# Fitting an antibody to a mixed polar and greasy surface

How do you cover a surface where amides and charged groups sit beside leucine, isoleucine and methionine? Burying the greasy side chains is generally favorable, but polar groups that lose their water need new hydrogen-bond partners. This is the problem posed by a site on a DRBM domain-containing protein from Polyporales.

Target sequence: MTRYAVELNNYLQRQGQLHALHWGEEHIGPAGKKEWKVTCNINGEVKGVGISAQKGAAKDLAAKEAMANLGLTIG

Starting antibody Fv: VH: EVQLVQSGAEVKKPGESLKISCKGSGYNFTKYWIGWVRQMPGKGLEWMGIINPYNSKTRYSPSFQGQVTISADKSITTAYLQWSSLKASDTAMYYCARDTFGGYMDYWGQGTLVTVSS VL: DIVMTQTPLSSPVTLGQPASISCRSSQSLNENSIFITLSWLQQRPGQPPRLLIYDVSKRASGVPDRFSGSGAGTDFTLKISRVEAEDVGVYYCMQGWELPRTFGGGTKVEIK

Predicted starting complex, target first:
């Protein structure tokens, strides 16, 4: 499985801008069917959103969308 | 339309101070970095440093660390490049450019020619 | 710091013929990474640089499709399929893998 959140973290660290990255996390939906909604925030702007039953998967989806919005497109 | 408009050409003597400007418009200024690039006459491009206007954090190329100051005033969407004491070897064209978080510079200013001679 | 080495230094080309510019980095630009941050800039005579290609192969807005980029690891190439008079200028590669950003030394394209 690709680790998009790790890749984004490492990239921003190489840019000296890791402090610009913030994650929002909330558990949404009805009892028994709750999912994680993760937002990837960069420089105070939401750059990606991921929703999944597993928090790690939601975070990776948010990171993937954020990377695309930053022009870090996957080949 | 995204634009970066730089201050006009400067003619200076060695030892003088100088602050040149780069005004961004047509986009949210704090959402992108501003980098500065030197081009000496007849030479290639040299990356000098960068500023994140959101939090004023800077990073300099080792060759320019301590030689110049990069700053920004986000209230007027302007970045600056500053020398406390110019040398003849500072004679060059200076560009500002919008640096994306994706590692490329997508919009460039028109350049500011700085001439330092006695 | 990552050193970017361009060849050739000068590329005189007959109008309508192809040109190929090489850029080599001193270290891989995609070590354990799913993306590559390598771009190409064009500087026409008397003008500021402009973005031509980003992410190795993606054309910037308004860039004609005669420009193409390719490469991975340490070796990258910019190709112009049919050189036109407006393509005269100096071309630079740049790595965005880390700070400080670094440029190649430039390749002058000119009509012979």
């Amino acid at each position: 499985m690709t680790r998009y959140a790790v890749e984004l973290n490492n990239y921003l660290q190489r840019q000296g801008q890791l402090h610009a990255l913030h994650w929002g996390e909330e558990h949404i939906g009805p009892a028994g069917k709750k999912e994680w909604k993760v937002t990837c925030n960069i420089n105070g702007e939401v750059k990606g959103v991921g929703i999944s039953a597993q928090k790690g998967a939601a975070k990776d989806l948010a990171a993937k969308e954020a990377m695309a919005n930053l022009g870090l497109t996957i080949g | 339309e995204v634009q970066l408009v730089q201050s006009g050409a400067e003619v200076k003597k060695p030892g003088e101070s100088l602050k040149i400007s780069c005004k961004g418009s047509g986009y949210n200024f704090t959402k992108y970095w501003i980098g500065w690039v030197r081009q000496m006459p007849g030479k290639g491009l040299e990356w000098m440093g960068i500023i994140n206007p959101y939090n004023s954090k800077t990073r300099y190329s080792p060759s320019f660390q301590g030689q110049v100051t990069i700053s920004a005033d986000k209230s007027i969407t302007t970045a600056y490049l500053q020398w406390s004491s110019l040398k003849a070897s500072d004679t060059a064209m200076y560009y500002c450019a919008r640096d994306t978080f994706g590692g490329y510079m997508d919009y460039w200013g028109q350049g500011t020619l700085v001439t330092v001679s006695s | 710091d990552i050193v970017m080495t361009q060849t050739p230094l000068s590329s005189p080309v007959t109008l309508g013929q192809p040109a190929s510019i090489s850029c080599r980095s001193s270290q891989s630009l995609n070590e354990n990474s799913i993306f590559i941050t390598l771009s190409w800039l064009q500087q026409r005579p008397g003008q500021p640089p402009r973005l031509l290609i980003y992410d190795v192969s993606k054309r910037a807005s308004g860039v004609p499709d005669r420009f193409s980029g390719s490469g991975a690891g340490t070796d990258f190439t910019l190709k112009i399929s049919r050189v036109e008079a407006e393509d005269v200028g100096v071309y630079y590669c740049m790595q965005g893998w880390e700070l400080p950003r670094t440029f190649g030394g430039g390749t002058k394209v000119e009509i012979k």

Every structure and binding outcome here comes from computational prediction, and none has been measured.

Antibody residues carry H: for the heavy chain or L: for the light chain, while unprefixed residues belong to the target. Numbering is sequential along each chain. Each trial is compared with the baseline, meaning the best design so far.

## The heavy-chain loops and CDR-L1

Trial 1 combines H:N55R, H:F101M and L:I34Y. Under these mutations, predicted affinity for the target goes up. H:Arg55 gives up the asparagine's hydrogen bond to His19. In CDR-H3, H:Met101 keeps a backbone hydrogen bond to Tyr11 and contact with Leu70, but leaves Ile42 and Asn43. In CDR-L1, L:Tyr34 trades contact with Met67 for hydrogen bonds to Arg3 and, through its backbone, Glu7. No single mutation can take the credit, and all three enter the baseline.

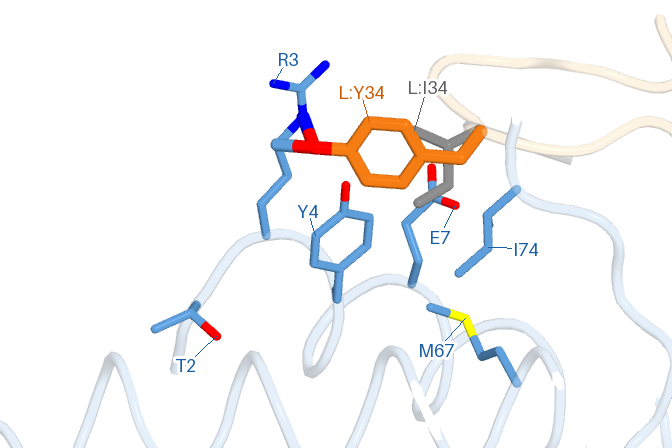
L:I34Y, with the old side chain in gray, the new one in orange, and target residues including Arg3, Tyr4, Glu7 and Met67 in blue. Dashes in these pictures mark polar contacts in a single prediction; only those that persist from model to model count as bonds in the text.

Trial 2 restores the phenylalanine with H:M101F. Where this mutation is made, the binder's modelled affinity slips. The ring regains Ile42 and Asn43 while holding Tyr11 and Leu70, and H:Tyr54 picks up Gly44. These added contacts do not explain the decline. Methionine stays.

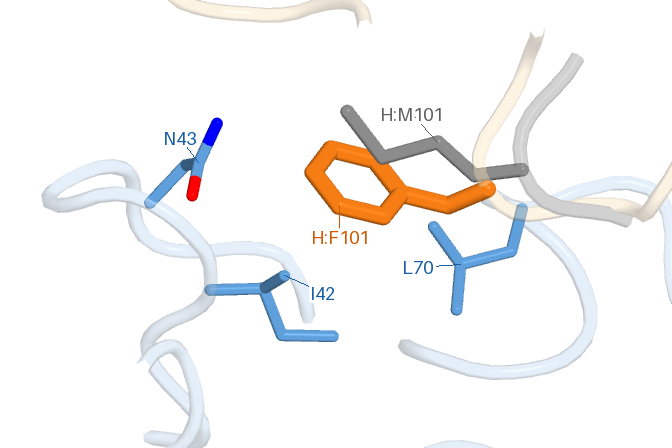
H:M101F beside target Ile42, Asn43 and Leu70.

In trial 3, the H:W33I variant is predicted to bind the target better. The CDR-H1 tryptophan lies against Gln15 and Gln17, whereas isoleucine touches only Gln17. H:Met101 now reaches Gln17 too, H:Lys31 bonds to the Asn43 backbone, and H:Tyr54 meets Gly44. Hydrogen bonds from H:Gly102 to Leu70 and from L:Tyr34 to Arg3 disappear. Perhaps the smaller side chain lets the neighboring loops settle more comfortably. H:Ile33 joins the baseline.

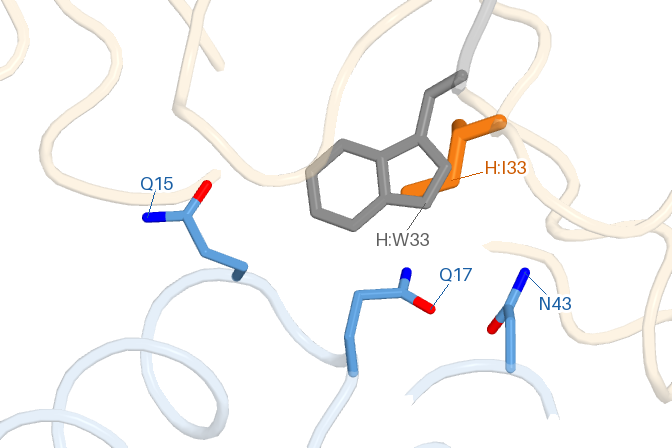
H:W33I with target Gln15, Gln17 and Asn43.

Trial 4 is H:Y54F, which I'd call neutral for predicted binding. Either ring at this CDR-H2 position rests against Asn43 and Gly44, suggesting that the hydroxyl adds little. The baseline keeps tyrosine.

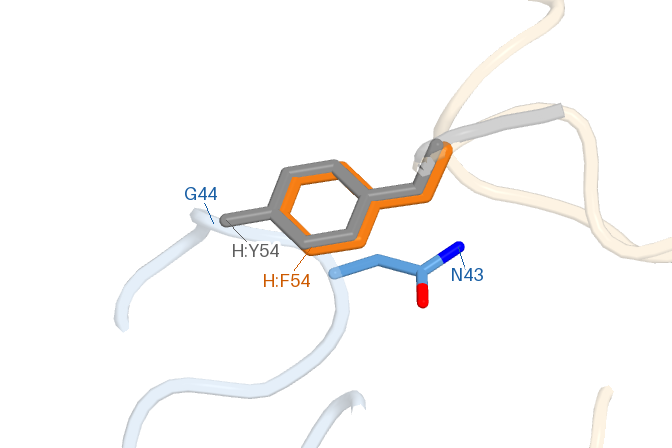
H:Y54F next to target Asn43 and Gly44.

Trial 5 makes H:I33D, H:R55K and L:Y34N, which together are expected to weaken the complex greatly. In the baseline, H:Ile33 touches Gln17, H:Arg55 grazes His19 and His22, and L:Tyr34 lies along Thr2, Tyr4 and Glu7. The variant cannot be placed reliably, so its contacts are unknown. Replacing two packing side chains with small polar ones may be the cost. The baseline stands.

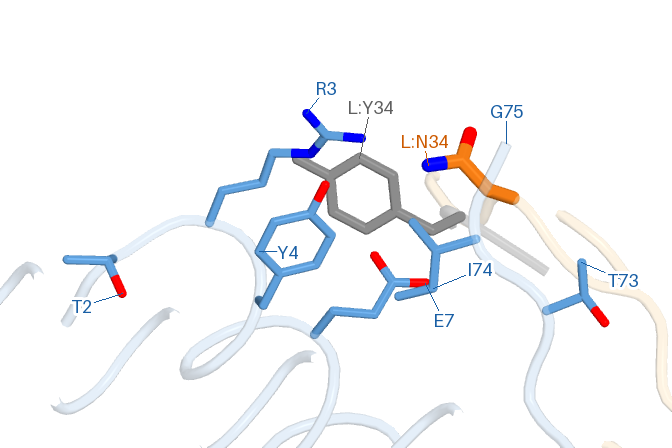
The L:Y34N site, with target residues including Thr2, Tyr4, Glu7 and Gly75.

## Around target Tyr11 and Leu72

If we introduce H:G102F in trial 6, what we see is much looser predicted binding. The CDR-H3 glycine only brushes Tyr11, Leu70 and Leu72, while phenylalanine presses against Leu70 and Gly71. Elsewhere, H:Arg55 gains a hydrogen bond to His22, and L:Tyr34 loses Thr2 and its backbone bond to Gly75. The ring may shift the whole fit, or the loop may need glycine's flexibility. Glycine stays.

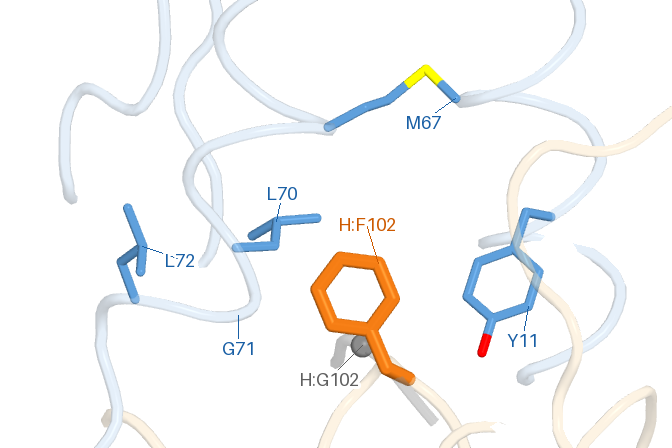
H:G102F among target Tyr11, Met67, Leu70, Gly71 and Leu72.

Under L:T37Q, in trial 7, computed affinity holds steady. Threonine and glutamine both contact Tyr11, so this CDR-L1 position seems to have room for a longer polar side chain. L:Ser33 loses its hydrogen bond to Glu7 and L:Tyr34 lets go of Thr2, with no evident net cost. The mutation is not carried forward.

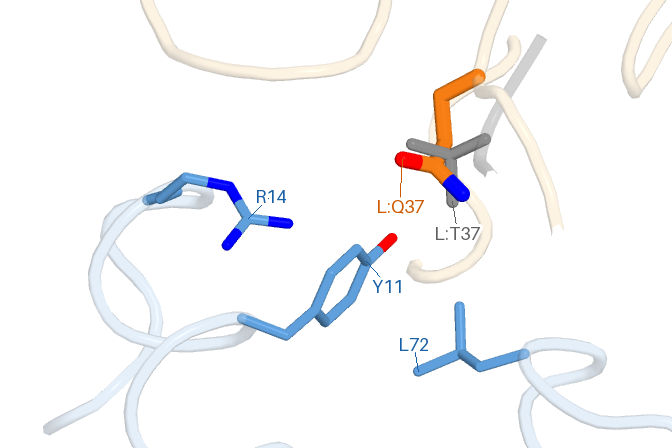
L:T37Q with target Tyr11, Arg14 and Leu72.

Where L:F35D is made, in trial 8, predicted affinity slips. The phenylalanine touches Glu7 and covers a hydrophobic patch formed by Tyr11, Met67 and Leu72. Aspartate instead hydrogen-bonds to Thr73, while L:Tyr34 moves from Thr2 and Tyr4 to Tyr11, Arg14 and Met67. A carboxylate is a poor match for a greasy patch, and the neighbor's move apparently fails to make up for it. The baseline keeps L:Phe35.

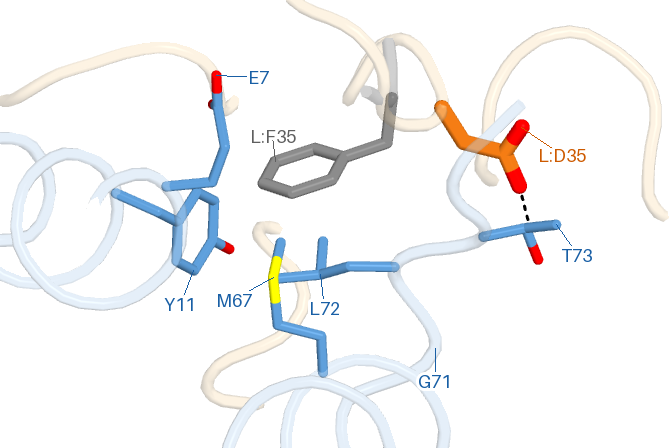
L:F35D with target residues including Tyr11, Met67, Leu72 and Thr73.

## Target Arg14 to His19 and the surrounding surface

In trial 9, the variant with H:N52S, H:R59L and L:T37W is predicted to bind the target far worse. Beforehand, H:Asn52 hydrogen-bonds to Gln17 and Asn43, H:Arg59 skims Gly16, and L:Thr37 meets Tyr11. No dependable arrangement emerges for the variant. Serine may be too short to bridge the amides, or tryptophan too bulky, but the effects cannot be separated. None is kept.

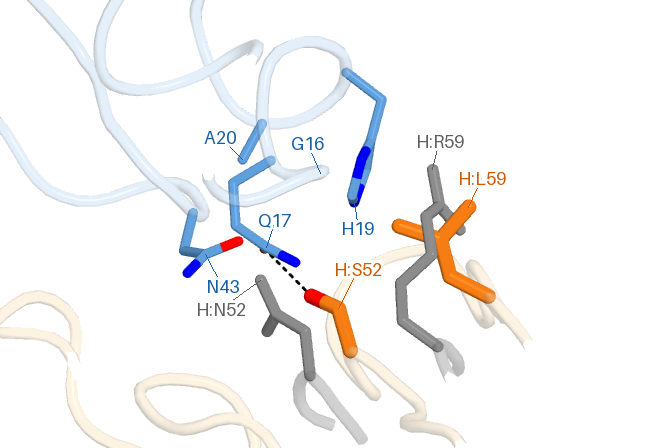
The H:N52S and H:R59L sites, with target residues including Gly16, Gln17 and Asn43.

Trial 10 combines H:Y104I, L:T37L and L:E98Q, a set I'd call a heavy loser for predicted binding. H:Tyr104 rests on Gly71, whereas isoleucine finds no lasting partner. L:Leu37 keeps Tyr11 and adds Leu72, and L:Gln98 stays at the fringe of Arg14 and Gln15, as the glutamate does. Losing the flat ring against glycine is a plausible cause, though it is not tested alone. The baseline is unchanged.

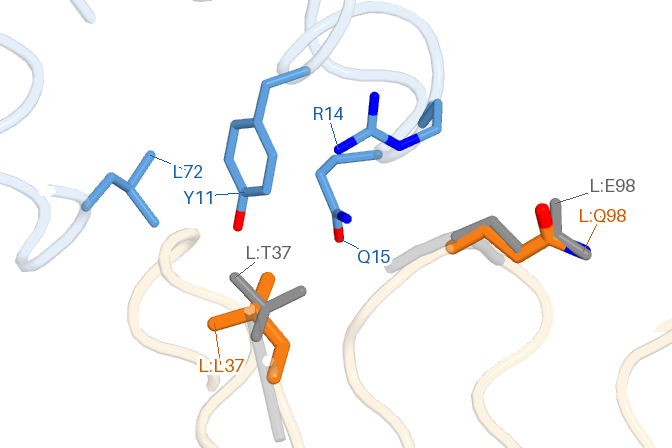
L:T37L and L:E98Q with target Tyr11, Arg14, Gln15 and Leu72.

Trial 11 brings H:R55N, H:G103I and L:L99Q, which are expected to weaken the complex sharply. In the baseline, H:Arg55 makes only glancing contact, and the H:Gly103 backbone bonds to Tyr11. In CDR-L3, L:Leu99 lies against Gln15 and bonds backbone to backbone with Arg14. The variant's position is too uncertain to read contacts from. A branched side chain might crowd CDR-H3, but the other mutations could also contribute. All are dropped.

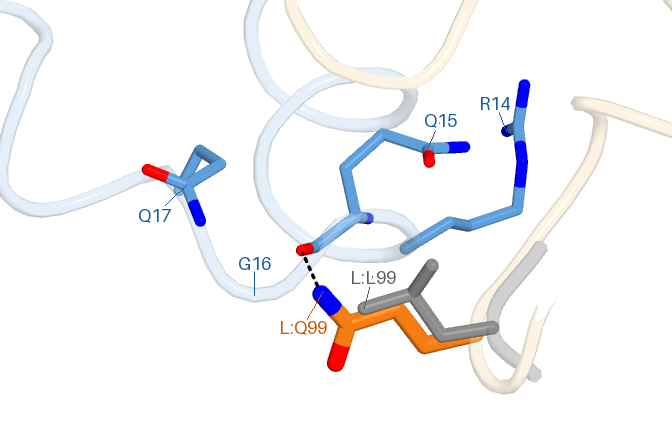
The L:L99Q site, with target Arg14, Gln15, Gly16 and Gln17.

If we introduce H:Y32L, H:N52Y and L:Y34Q in trial 12, modelled binding becomes far looser. H:Leu32 loses the tyrosine's faint contact with Asn43. H:Tyr52 bonds to the Gln15 backbone and lies along Gly16, Gln17 and His19, abandoning the asparagine's bridge between Gln17 and Asn43. H:Thr30 and H:Lys31 lose their bonds to Asn43 as well. L:Gln34 touches only Ile74, in place of Thr2, Tyr4, Glu7 and Gly75. The disrupted network around Asn43 probably contributes, and the baseline stands.

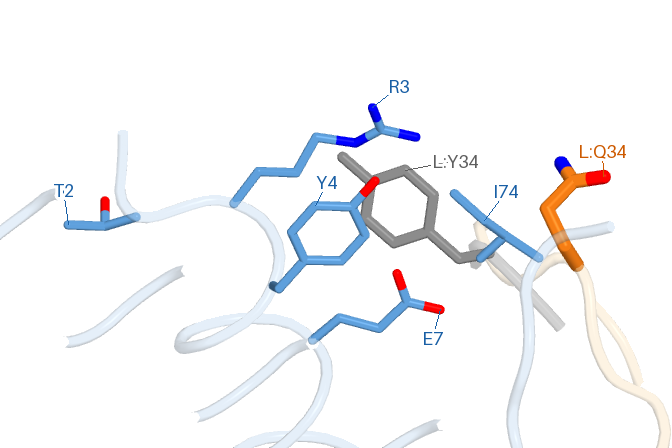
L:Y34Q with target Thr2, Arg3, Tyr4, Glu7 and Ile74.

## The patches at target Tyr4, Ile42 and His19

Under L:Y34I, the reversion in trial 13, predicted affinity goes up. Isoleucine keeps Tyr4 and the backbone bond to Gly75, releases Thr2 and Glu7, and gains Ile74. L:Ser33 and L:Phe35 also lose contact with Glu7. A compact hydrophobic side chain seems to suit the space by Tyr4 and Ile74, which hints that the gain in trial 1 comes from the heavy chain. L:Ile34 enters the baseline.

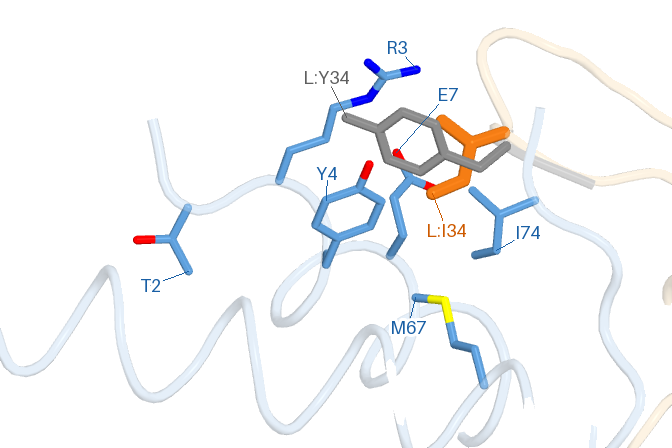
L:Y34I with target residues including Thr2, Tyr4, Glu7 and Ile74.

Where H:M101F is made again, in trial 14, computed affinity is preserved. Phenylalanine retains the methionine's contacts with Tyr11, Gln17, Ile42 and Asn43, and adds Ala20 and Leu70. As in trial 2, broader contact brings no gain. The penalty seen there is absent, presumably because the baseline now has H:Ile33 and L:Ile34. Methionine stays.

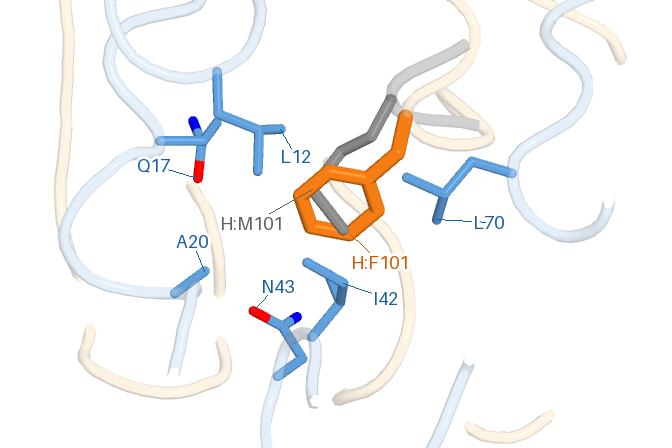
H:M101F with target residues including Gln17, Ala20, Ile42 and Leu70.

In trial 15, the H:K57N variant is predicted to bind about as well as the baseline. Both side chains touch His19, and asparagine adds a hydrogen bond to it. That bond may merely replace one to water. The baseline keeps lysine.

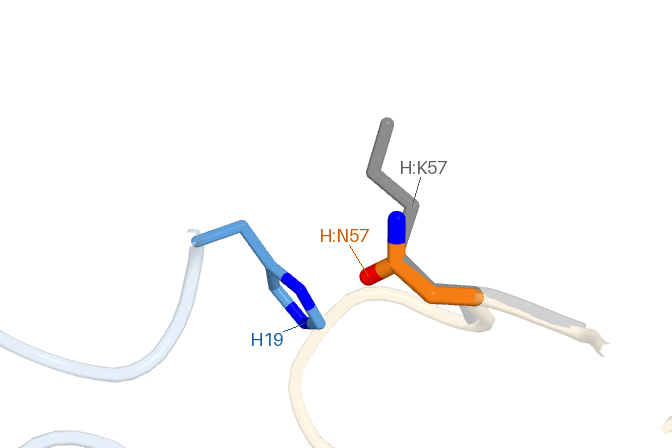
H:K57N beside target His19.

## The whole interface

The best design overall comes from trial 13. It differs from the start by H:W33I, H:N55R and H:F101M and is predicted to bind far better, although confidence in its modelled interface is only moderate.

Final sequence: VH: EVQLVQSGAEVKKPGESLKISCKGSGYNFTKYIIGWVRQMPGKGLEWMGIINPYRSKTRYSPSFQGQVTISADKSITTAYLQWSSLKASDTAMYYCARDTMGGYMDYWGQGTLVTVSS VL: DIVMTQTPLSSPVTLGQPASISCRSSQSLNENSIFITLSWLQQRPGQPPRLLIYDVSKRASGVPDRFSGSGAGTDFTLKISRVEAEDVGVYYCMQGWELPRTFGGGTKVEIK

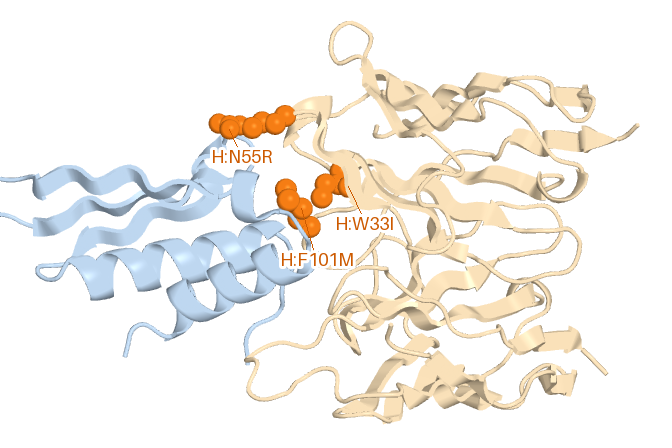
The final complex, with the target in pale blue, the binder in pale orange, and side chains that differ from the start as orange spheres.

On the target's hydrophobic side, the predictions favor a compact aliphatic residue, L:Ile34, against Tyr4 and Ile74, and an aromatic one, L:Phe35, over Tyr11, Met67 and Leu72. In CDR-H3 they favor keeping H:Gly102, and flexible H:Met101 matches or beats phenylalanine. H:Gly103 and aromatic H:Tyr104 also look worth keeping, though that evidence comes from combined mutations.

On the polar side, they favor H:Ile33 over tryptophan beside Gln17, and probably a small amide, H:Asn52, bridging Gln17 and Asn43. CDR-L3 hydrogen-bonds to Arg14 and Gln15, largely through its backbone, and L:Asp55 bonds to Thr73, but neither feature is tested alone. H:Tyr54, H:Lys57 and L:Thr37 tolerate phenylalanine, asparagine and glutamine, respectively.

The predictions argue against bulk at H:Gly102, negative charge on the hydrophobic patch, and choosing a side chain simply because it touches more of the target.